# Editing a minibinder against an ArsR family regulator

The target is an ArsR family transcriptional regulator from Murinocardiopsis flavida. The binder is a 73-residue protein with three helices.

Target sequence: MIFMLTSEQRLSAIHRLGRALADPTRCRLLLALLDGPGYPAQLADDLGLTRQNVSNHLACLRECGLVGTSARGRQVSYALVDDSLAHALNDLLRVVWGTAAEHVPPGETVPVAPS

Starting binder: SSNSMTLEQVRKIFERVKELIRENKGTKRAYSLAYAFFLFVAGFIGKNGDKLSEEELEELLNMLDEIEEEVEQ

Computed backbone of the complex, before any changes:
Amino acid sequence: MIFMLTSEQRLSAIHRLGRALADPTRCRLLLALLDGPGYPAQLADDLGLTRQNVSNHLACLRECGLVGTSARGRQVSYALVDDSLAHALNDLLRVVWGTAAEHVPPGETVPVAPS
Amino acid sequence: SSNSMTLEQVRKIFERVKELIRENKGTKRAYSLAYAFFLFVAGFIGKNGDKLSEEELEELLNMLDEIEEEVEQ
Repeated sequence: MIFMLTSEQRLSAIHRLGRALADPTRCRLLLALLDGPGYPAQLADDLGLTRQNVSNHLACLRECGLVGTSARGRQVSYALVDDSLAHALNDLLRVVWGTAAEHVPPGETVPVAPS
Repeated sequence: SSNSMTLEQVRKIFERVKELIRENKGTKRAYSLAYAFFLFVAGFIGKNGDKLSEEELEELLNMLDEIEEEVEQ
């Protein structure tokens, strides 16, 4: 579906998405959201970043269409935009950075973010 | 060497992803694999865009087209 754009539209979308994904912190945020929604404060604690820094990264991911928000009272949680993205991120980890995500060779770990 | 992923390594991943899609034809897993490859190529372009020639960019976009065709067949 997202691949039905014109060549120029595809290249522009790919460049914007690629710039977002090139940042290791944004990739760590996406991976943290694989298990479910998160709040900026909790994500900041998990990643060792300020809440403002995490919020800026999440805004970038939202602008690229990779995460969405849900209001819960005064708090806003972030989640991967849909299950298709979550499945794709899992396949990315398994195929690109490890031949079997469940089968990591001794002494190696599955890469957390793309290089 | 140890610098960064090369286009040759991307070509190997491309062939591997095509094999996996064929093994999972007609399932949601095949679409997930295609989406994963799209994200991978986007990240590769984002990291290496300043160093890629127009011809190399075209090759990467063609890989995306081929993966999409593989899923839709």

The site spans two largely helical stretches of the target. One offers hydrophobic Ile14, Leu17 and Leu21. The other offers Leu85, Ala88, Leu92 and Val95, beside polar His87 and Asp91. The binder's second helix makes most of the starting contacts.

All structures and binding effects here are computed, with none measured. Each trial edits the binder and is compared with the working design, the best version so far.

## Trial 1: serine 32 to glutamate

Ser32 hydrogen bonds to the target's Asp91 and the backbone of His87 and Ala88. Can glutamate take its place?

Result: Predicted binding is sharply reduced, and the edit is dropped. No reliable bound arrangement emerges. Glutamate probably crowds the spot and brings negative charge too near Asp91.

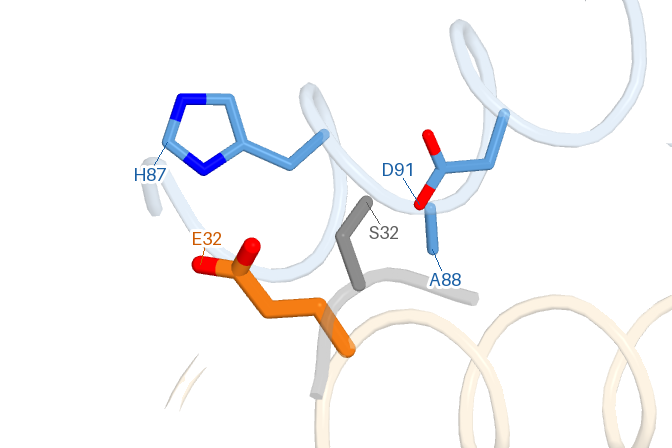
Serine 32 to glutamate near His87, Ala88 and Asp91, with the old side chain gray, the new one orange and the target's residues blue. In every panel, a dashed line is a polar contact in that particular model; the discussion ignores those that don't recur across predictions.

## Trial 2: leucine 20 to isoleucine

Leu20, in the first helix, rests against the target's Val95. What does its isomer do?

Result: The design is predicted to bind far worse, so leucine stays. The complex cannot be modelled with confidence. Isoleucine branches closer to the backbone, which may upset the packing here.

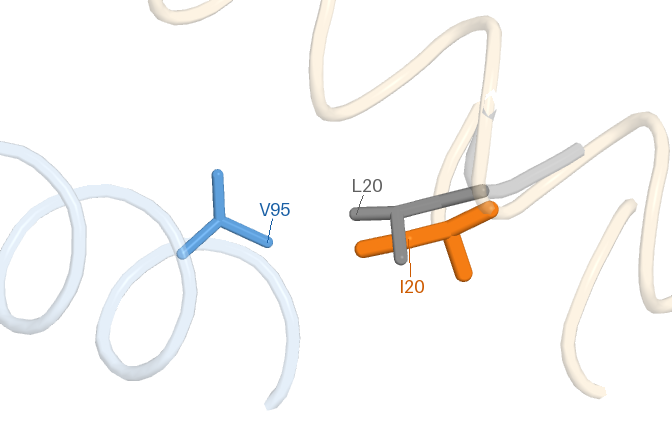
Leucine 20 to isoleucine, beside the target's Val95.

## Trial 3: phenylalanine 40 to leucine

Phe40 lies against the target's Leu92 and Val96. How does a smaller hydrophobic residue fare?

Result: The edit is predicted to boost binding and joins the working design. Leu40 touches Leu92 alone in this model. Less bulk may let the helix settle more comfortably.

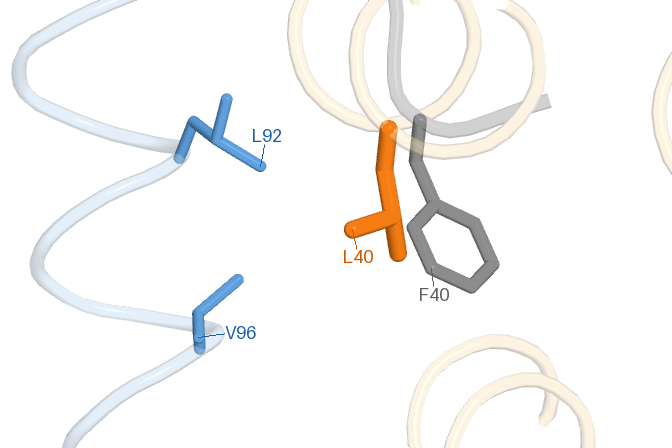
Phenylalanine 40 to leucine, with the target's Leu92 and Val96.

## Trial 4: glutamine 9 to tryptophan, leucine 33 to methionine

Gln9 has no consistent target contact, while Leu33 leans on the target's Asp91. What happens when both change?

Result: The pair is expected to reduce affinity and is discarded. Trp9 reaches the target's Val96 and Thr99, and Met33 adds Val95, but the binder's Arg29 stops packing against Asp91. That loss may outweigh the gains, though neither edit can be singled out.

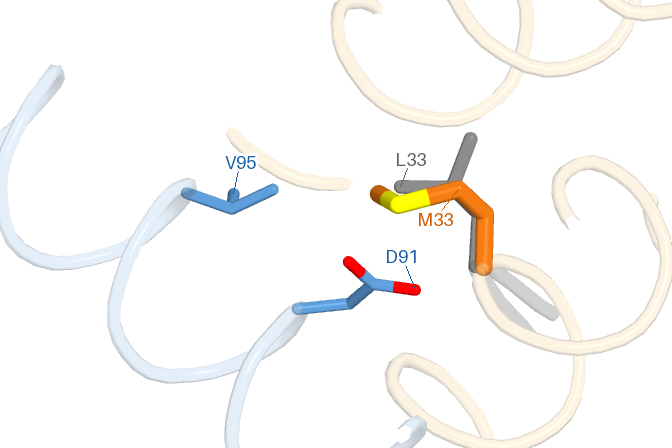
Leucine 33 to methionine, near the target's Asp91 and Val95.

## Trial 5: glycine 43 to alanine

Gly43 only grazes the target's Gly18 and Leu21. Does a methyl group matter?

Result: Predicted binding is essentially unchanged, and the working design keeps glycine. Alanine makes the same faint contacts.

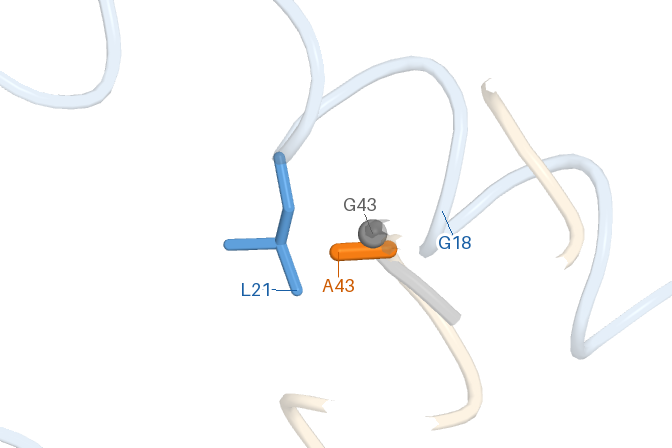
Glycine 43 to alanine, facing the target's Gly18 and Leu21.

## Trial 6: phenylalanine 38 to tyrosine, glycine 43 to alanine

Phe38 sits against the target's Ile14 and Leu17, and Gly43 skims Gly18 and Leu21. How do these edits behave together?

Result: Predicted binding is improved, and both are carried forward. Tyr38 holds the old contacts and also meets the target's Ile2, while Ala43 now packs against Leu21. Since alanine alone made no difference, the gain likely comes from tyrosine or from the combination.

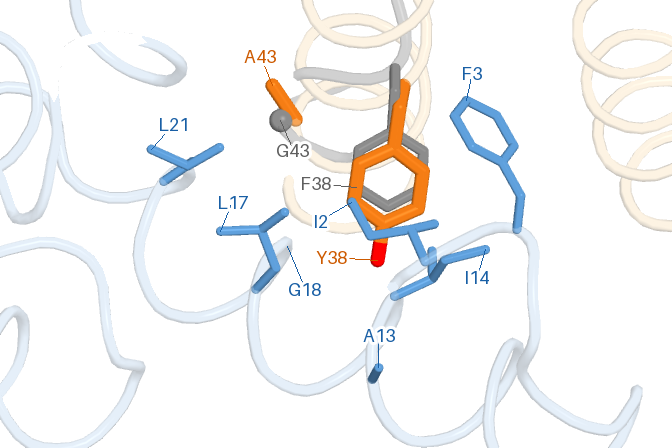
Phenylalanine 38 to tyrosine and glycine 43 to alanine, with the target's Ile2, Ile14, Leu17, Gly18 and Leu21.

## Trial 7: isoleucine 13 to leucine, leucine 40 to lysine

Ile13 brushes the target's Val95 and Val96, and Leu40 now contacts both Leu92 and Val96. What follows from replacing them?

Result: The pair is predicted to diminish binding severely and is set aside. No dependable complex forms in the model. Lysine's charge on a hydrophobic patch is a plausible cause, but the edits were not tested separately.

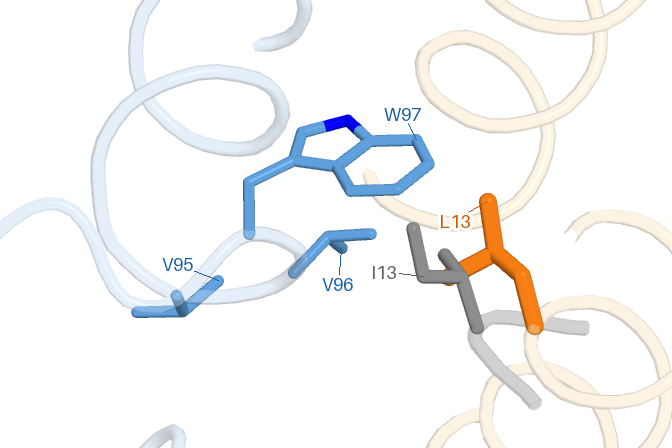
Isoleucine 13 to leucine, near the target's Val95, Val96 and Trp97.

## Trial 8: leucine 40 to phenylalanine

Leu40 touches the target's Leu92 and Val96. How does the original ring do in this newer setting?

Result: This version is predicted to bind worse, so leucine remains. Phe40 touches the same residues, but the binder's Leu39 loses the target's Leu85 and Ala88. The ring may prop its neighbor away from the surface.

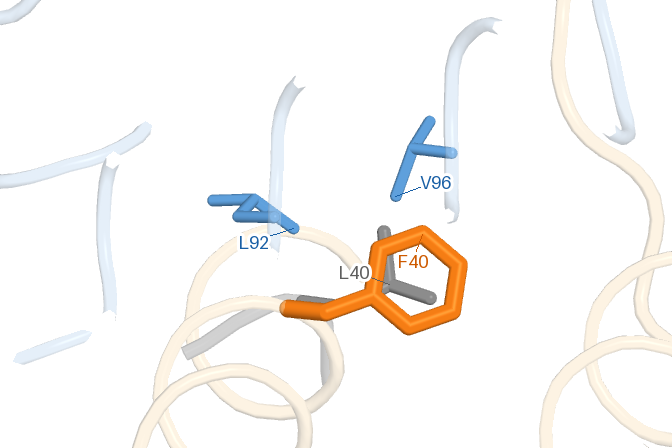
Leucine 40 to phenylalanine, against the target's Leu92 and Val96.

## Trial 9: lysine 47 to valine

Lys47, in the second helix, makes only glancing contact with the target's Ala22. What does valine do there?

Result: Valine is expected to enhance affinity and enters the working design. It packs against Ala22, and the binder's Ala42 gains the target's Ile14. A compact nonpolar group likely suits Ala22's methyl better than a long charged chain does.

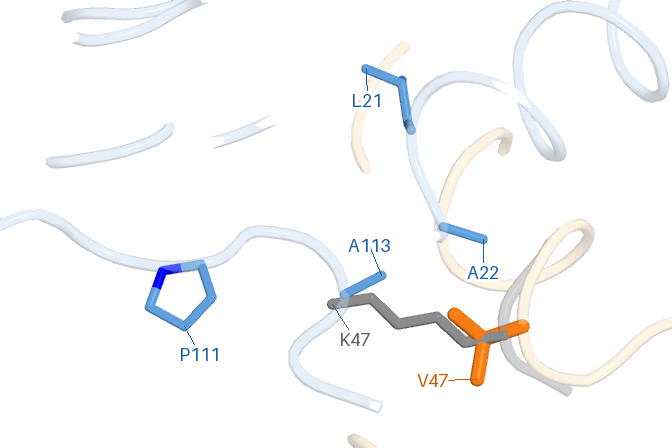
Lysine 47 to valine, with the target's Leu21, Ala22, Pro111 and Ala113.

## Trial 10: arginine 29 to lysine, alanine 42 to asparagine

Arg29 forms a salt bridge with the target's Asp91, close to the like-charged Arg94. Ala42 nestles against the target's Ile14 and Leu17. What do lysine and asparagine make of these places?

Result: Predicted binding falls steeply, and neither edit is kept. The binder's placement becomes uncertain. Lysine may bridge less well, or polar asparagine may fit poorly among hydrophobic side chains, and this trial cannot separate the two.

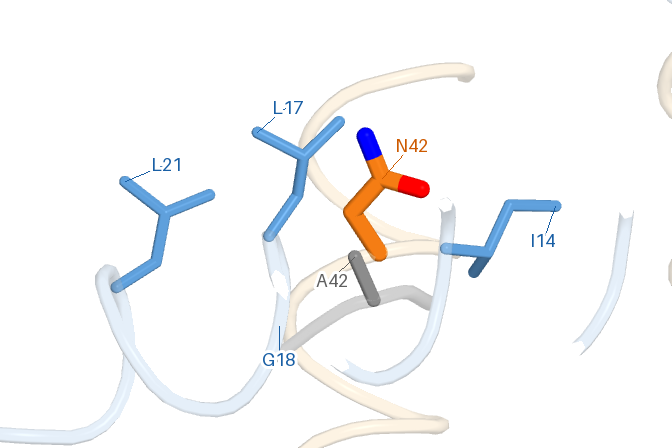
Alanine 42 to asparagine, among the target's Ile14, Leu17, Gly18 and Leu21.

## Trial 11: leucine 57 to glycine

Leu57, in the third helix, scarcely reaches the target's Leu11. What if its side chain goes?

Result: Removing it is predicted to diminish binding, so it stays. Gly57 has no lasting contact, and the binder's Ala42 loses the target's Ile14. Glycine may loosen the helix bundle that supports the binding face.

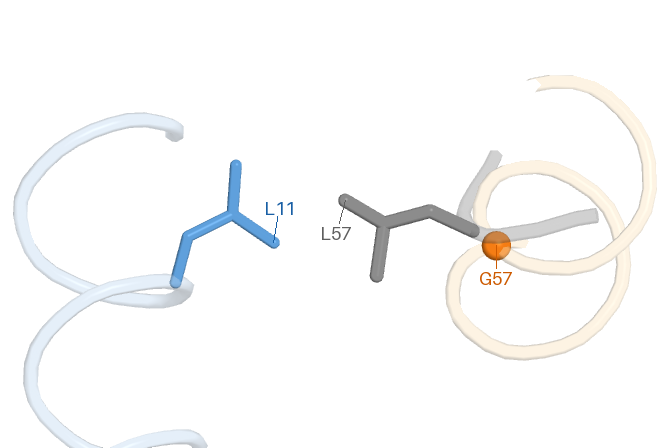
Leucine 57 to glycine, near the target's Leu11.

## Trial 12: alanine 43 to serine

Ala43 rests on the target's Leu21. How does an added hydroxyl fare?

Result: Serine is expected to reduce affinity, and alanine is retained. The Leu21 contact survives, so the cost may lie in placing a polar group against a hydrophobic side chain.

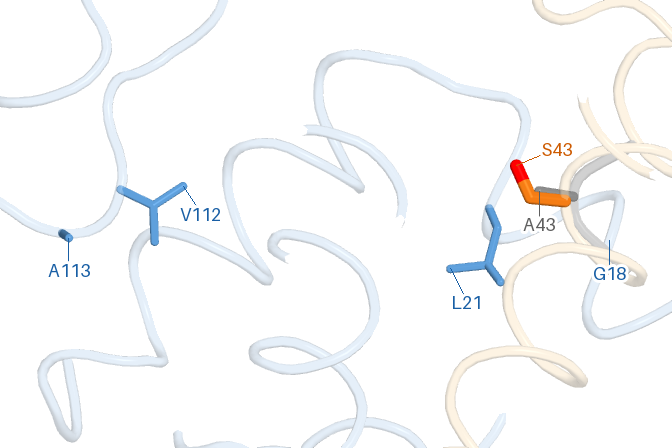
Alanine 43 to serine, with the target's Gly18, Leu21, Val112 and Ala113.

## Trial 13: glycine 46 to alanine, valine 47 to glycine

Gly46 lightly touches the target's Gly18, Arg19 and Ala22, while Val47 packs against Ala22. What happens when the glycine moves along one position?

Result: The design is predicted to bind much worse and is abandoned. Ala46 presses on Gly18 and Arg19, while Gly47 holds no stable contact. Crowding at 46, the missing valine or both could be responsible.

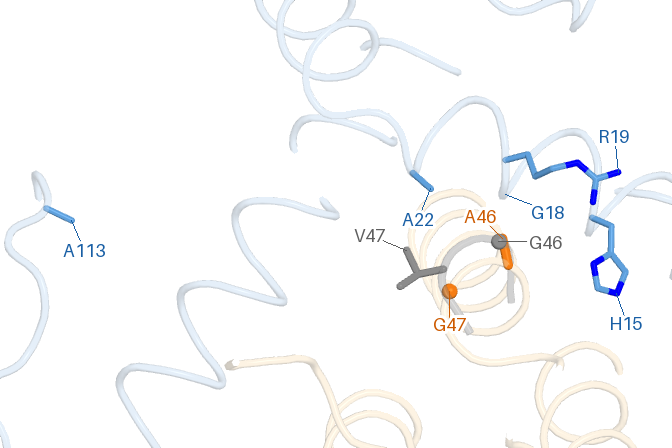
Glycine 46 to alanine and valine 47 to glycine, with the target's His15, Gly18, Arg19 and Ala22.

## Trial 14: glutamate 68 to methionine

Glu68, in the third helix, just brushes the target's Phe3. Does a nonpolar replacement change anything?

Result: Predicted binding stays about level, and the edit is not adopted. Met68 finds no steady partner. The binder's Met5 and Ile45 pick up the target's Val96 and His15, respectively, without evident benefit.

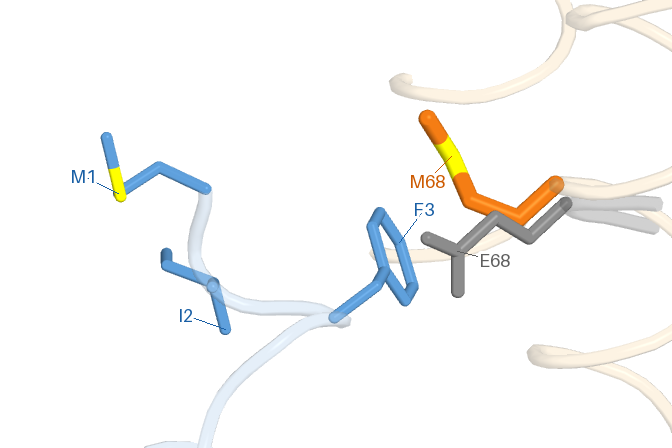
Glutamate 68 to methionine, near the target's Met1, Ile2 and Phe3.

## Trial 15: lysine 28 to arginine

Lys28, in the second helix, has no regular contact with the target. What does arginine do?

Result: Expected affinity hardly moves, so lysine stays. Arg28 grazes the target's Asp83, Ser84 and His87, probably too loosely to matter.

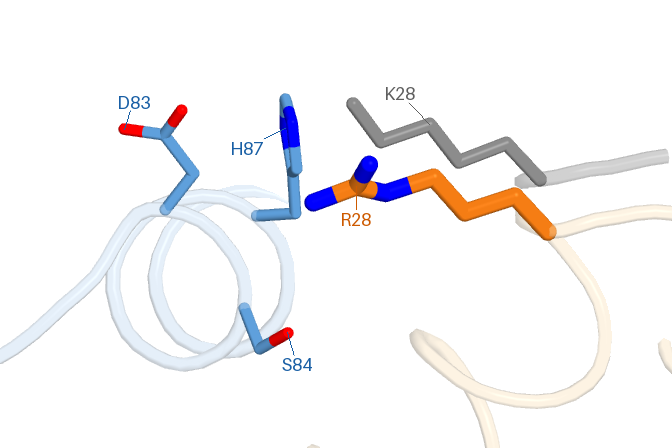
Lysine 28 to arginine, beside the target's Asp83, Ser84 and His87.

## Trial 16: valine 17 to phenylalanine

The binder's Val17 contacts the target's Val95. How does a ring fare in this part of the first helix?

Result: Predicted binding is about the same, and valine is kept. Phe17 adds the target's Leu92, but the binder's Ile13 loses Val95, so the changes may cancel.

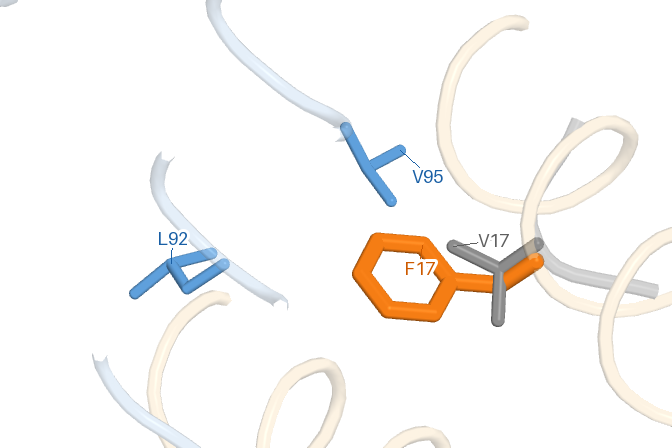
Valine 17 to phenylalanine, with the target's Leu92 and Val95.

## Trial 17: arginine 29 to methionine

Arg29 pairs with the target's Asp91 but also lies near positive Arg94. What is the net effect of removing its charge?

Result: Predicted binding is reduced, so arginine remains. Met29 hardly meets Asp91, and the binder's Val17 loses the target's Val95, although Met5 gains Val96. The salt bridge seems to be worth more than any repulsion from Arg94.

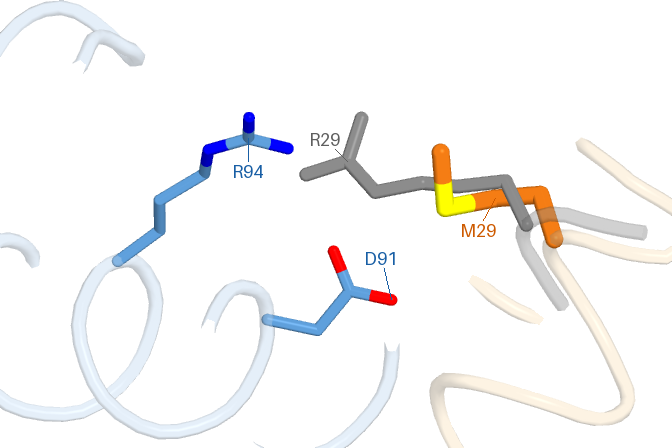
Arginine 29 to methionine, near the target's Asp91 and Arg94.

## Trial 18: serine 32 to histidine

Ser32 still hydrogen bonds to the target's His87, Ala88 and Asp91. How does a polar ring compare?

Result: Histidine is expected to reduce affinity and is not kept. It lies against the target's Ser84 and His87 without those hydrogen bonds. The binder's Arg29 stops packing against Asp91, while Met5 and Ile13 gain Val96. Together with the glutamate trial, this suggests the spot needs a small hydrogen-bonding group.

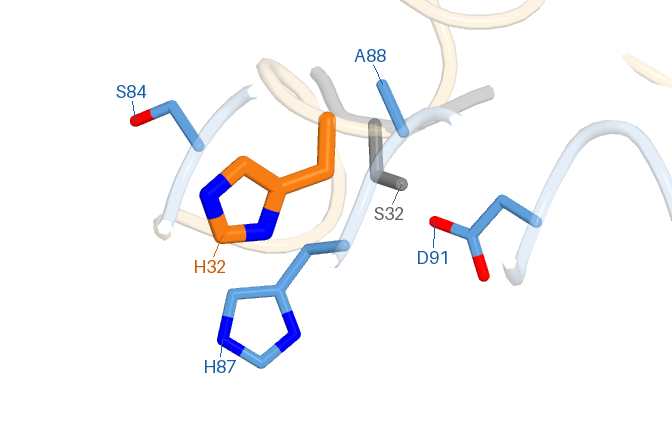
Serine 32 to histidine, with the target's Ser84, His87, Ala88 and Asp91.

## Trial 19: leucine 20 to phenylalanine

Leu20 now only skims the target's Val95. What does a larger side chain do?

Result: The edit is predicted to diminish binding greatly and is dropped. Phe20 has no consistent target contact, although the binder's Arg16 and Leu33 gain the target's Val95, and Val41 gains Ile14. These contacts do not explain the loss. Since isoleucine also fared badly, leucine's shape may matter to the binder's own packing.

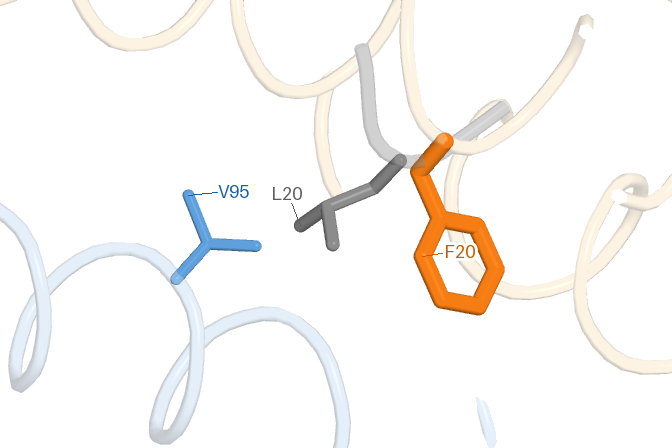
Leucine 20 to phenylalanine, near the target's Val95.

## The resulting design

The best design is the one from trial 9: SSNSMTLEQVRKIFERVKELIRENKGTKRAYSLAYAFYLLVAAFIGVNGDKLSEEELEELLNMLDEIEEEVEQ

It carries phenylalanine 38 to tyrosine, phenylalanine 40 to leucine, glycine 43 to alanine and lysine 47 to valine. It is predicted to bind far better than the starting binder, with a confidently modelled interface.

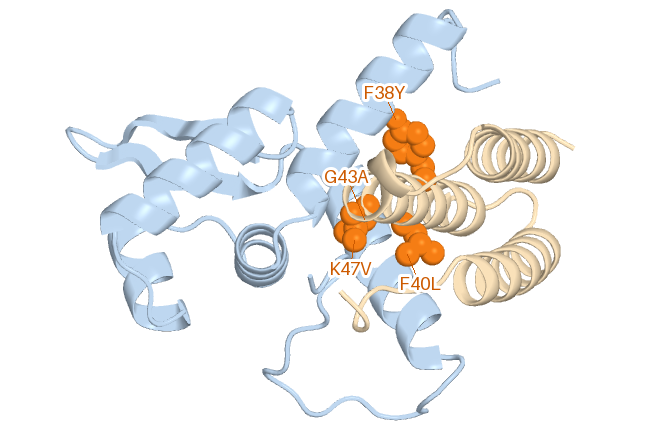
The whole final complex, with the target pale blue, the binder pale orange and the side chains that differ from the start as orange spheres.

## What this target wants from a binder

The predictions favor a second helix with a polar anchor followed by a closely fitted hydrophobic face. The anchor is the binder's Arg29 and Ser32, which supply a positive charge and a small hydroxyl to the target's Asp91 region.

Along the face, the models favor Tyr38 against the target's Ile2, Ile14 and Leu17, and Leu40 against Leu92. They also favor compact nonpolar residues further on, with Ala43 on the target's Leu21 and Val47 on Ala22. The binder's Tyr35, Ala36, Leu39 and Ala42 complete this surface. Its Ile13 and Val17 cover the target's Val95, and its Asp65 pairs with the target's Arg10.

The predictions argue against bulk at binder positions 32 and 40, losing the charge at 29, and polar groups on the hydrophobic face. They also favor keeping Leu20 and Leu57, even though both make little contact with the target.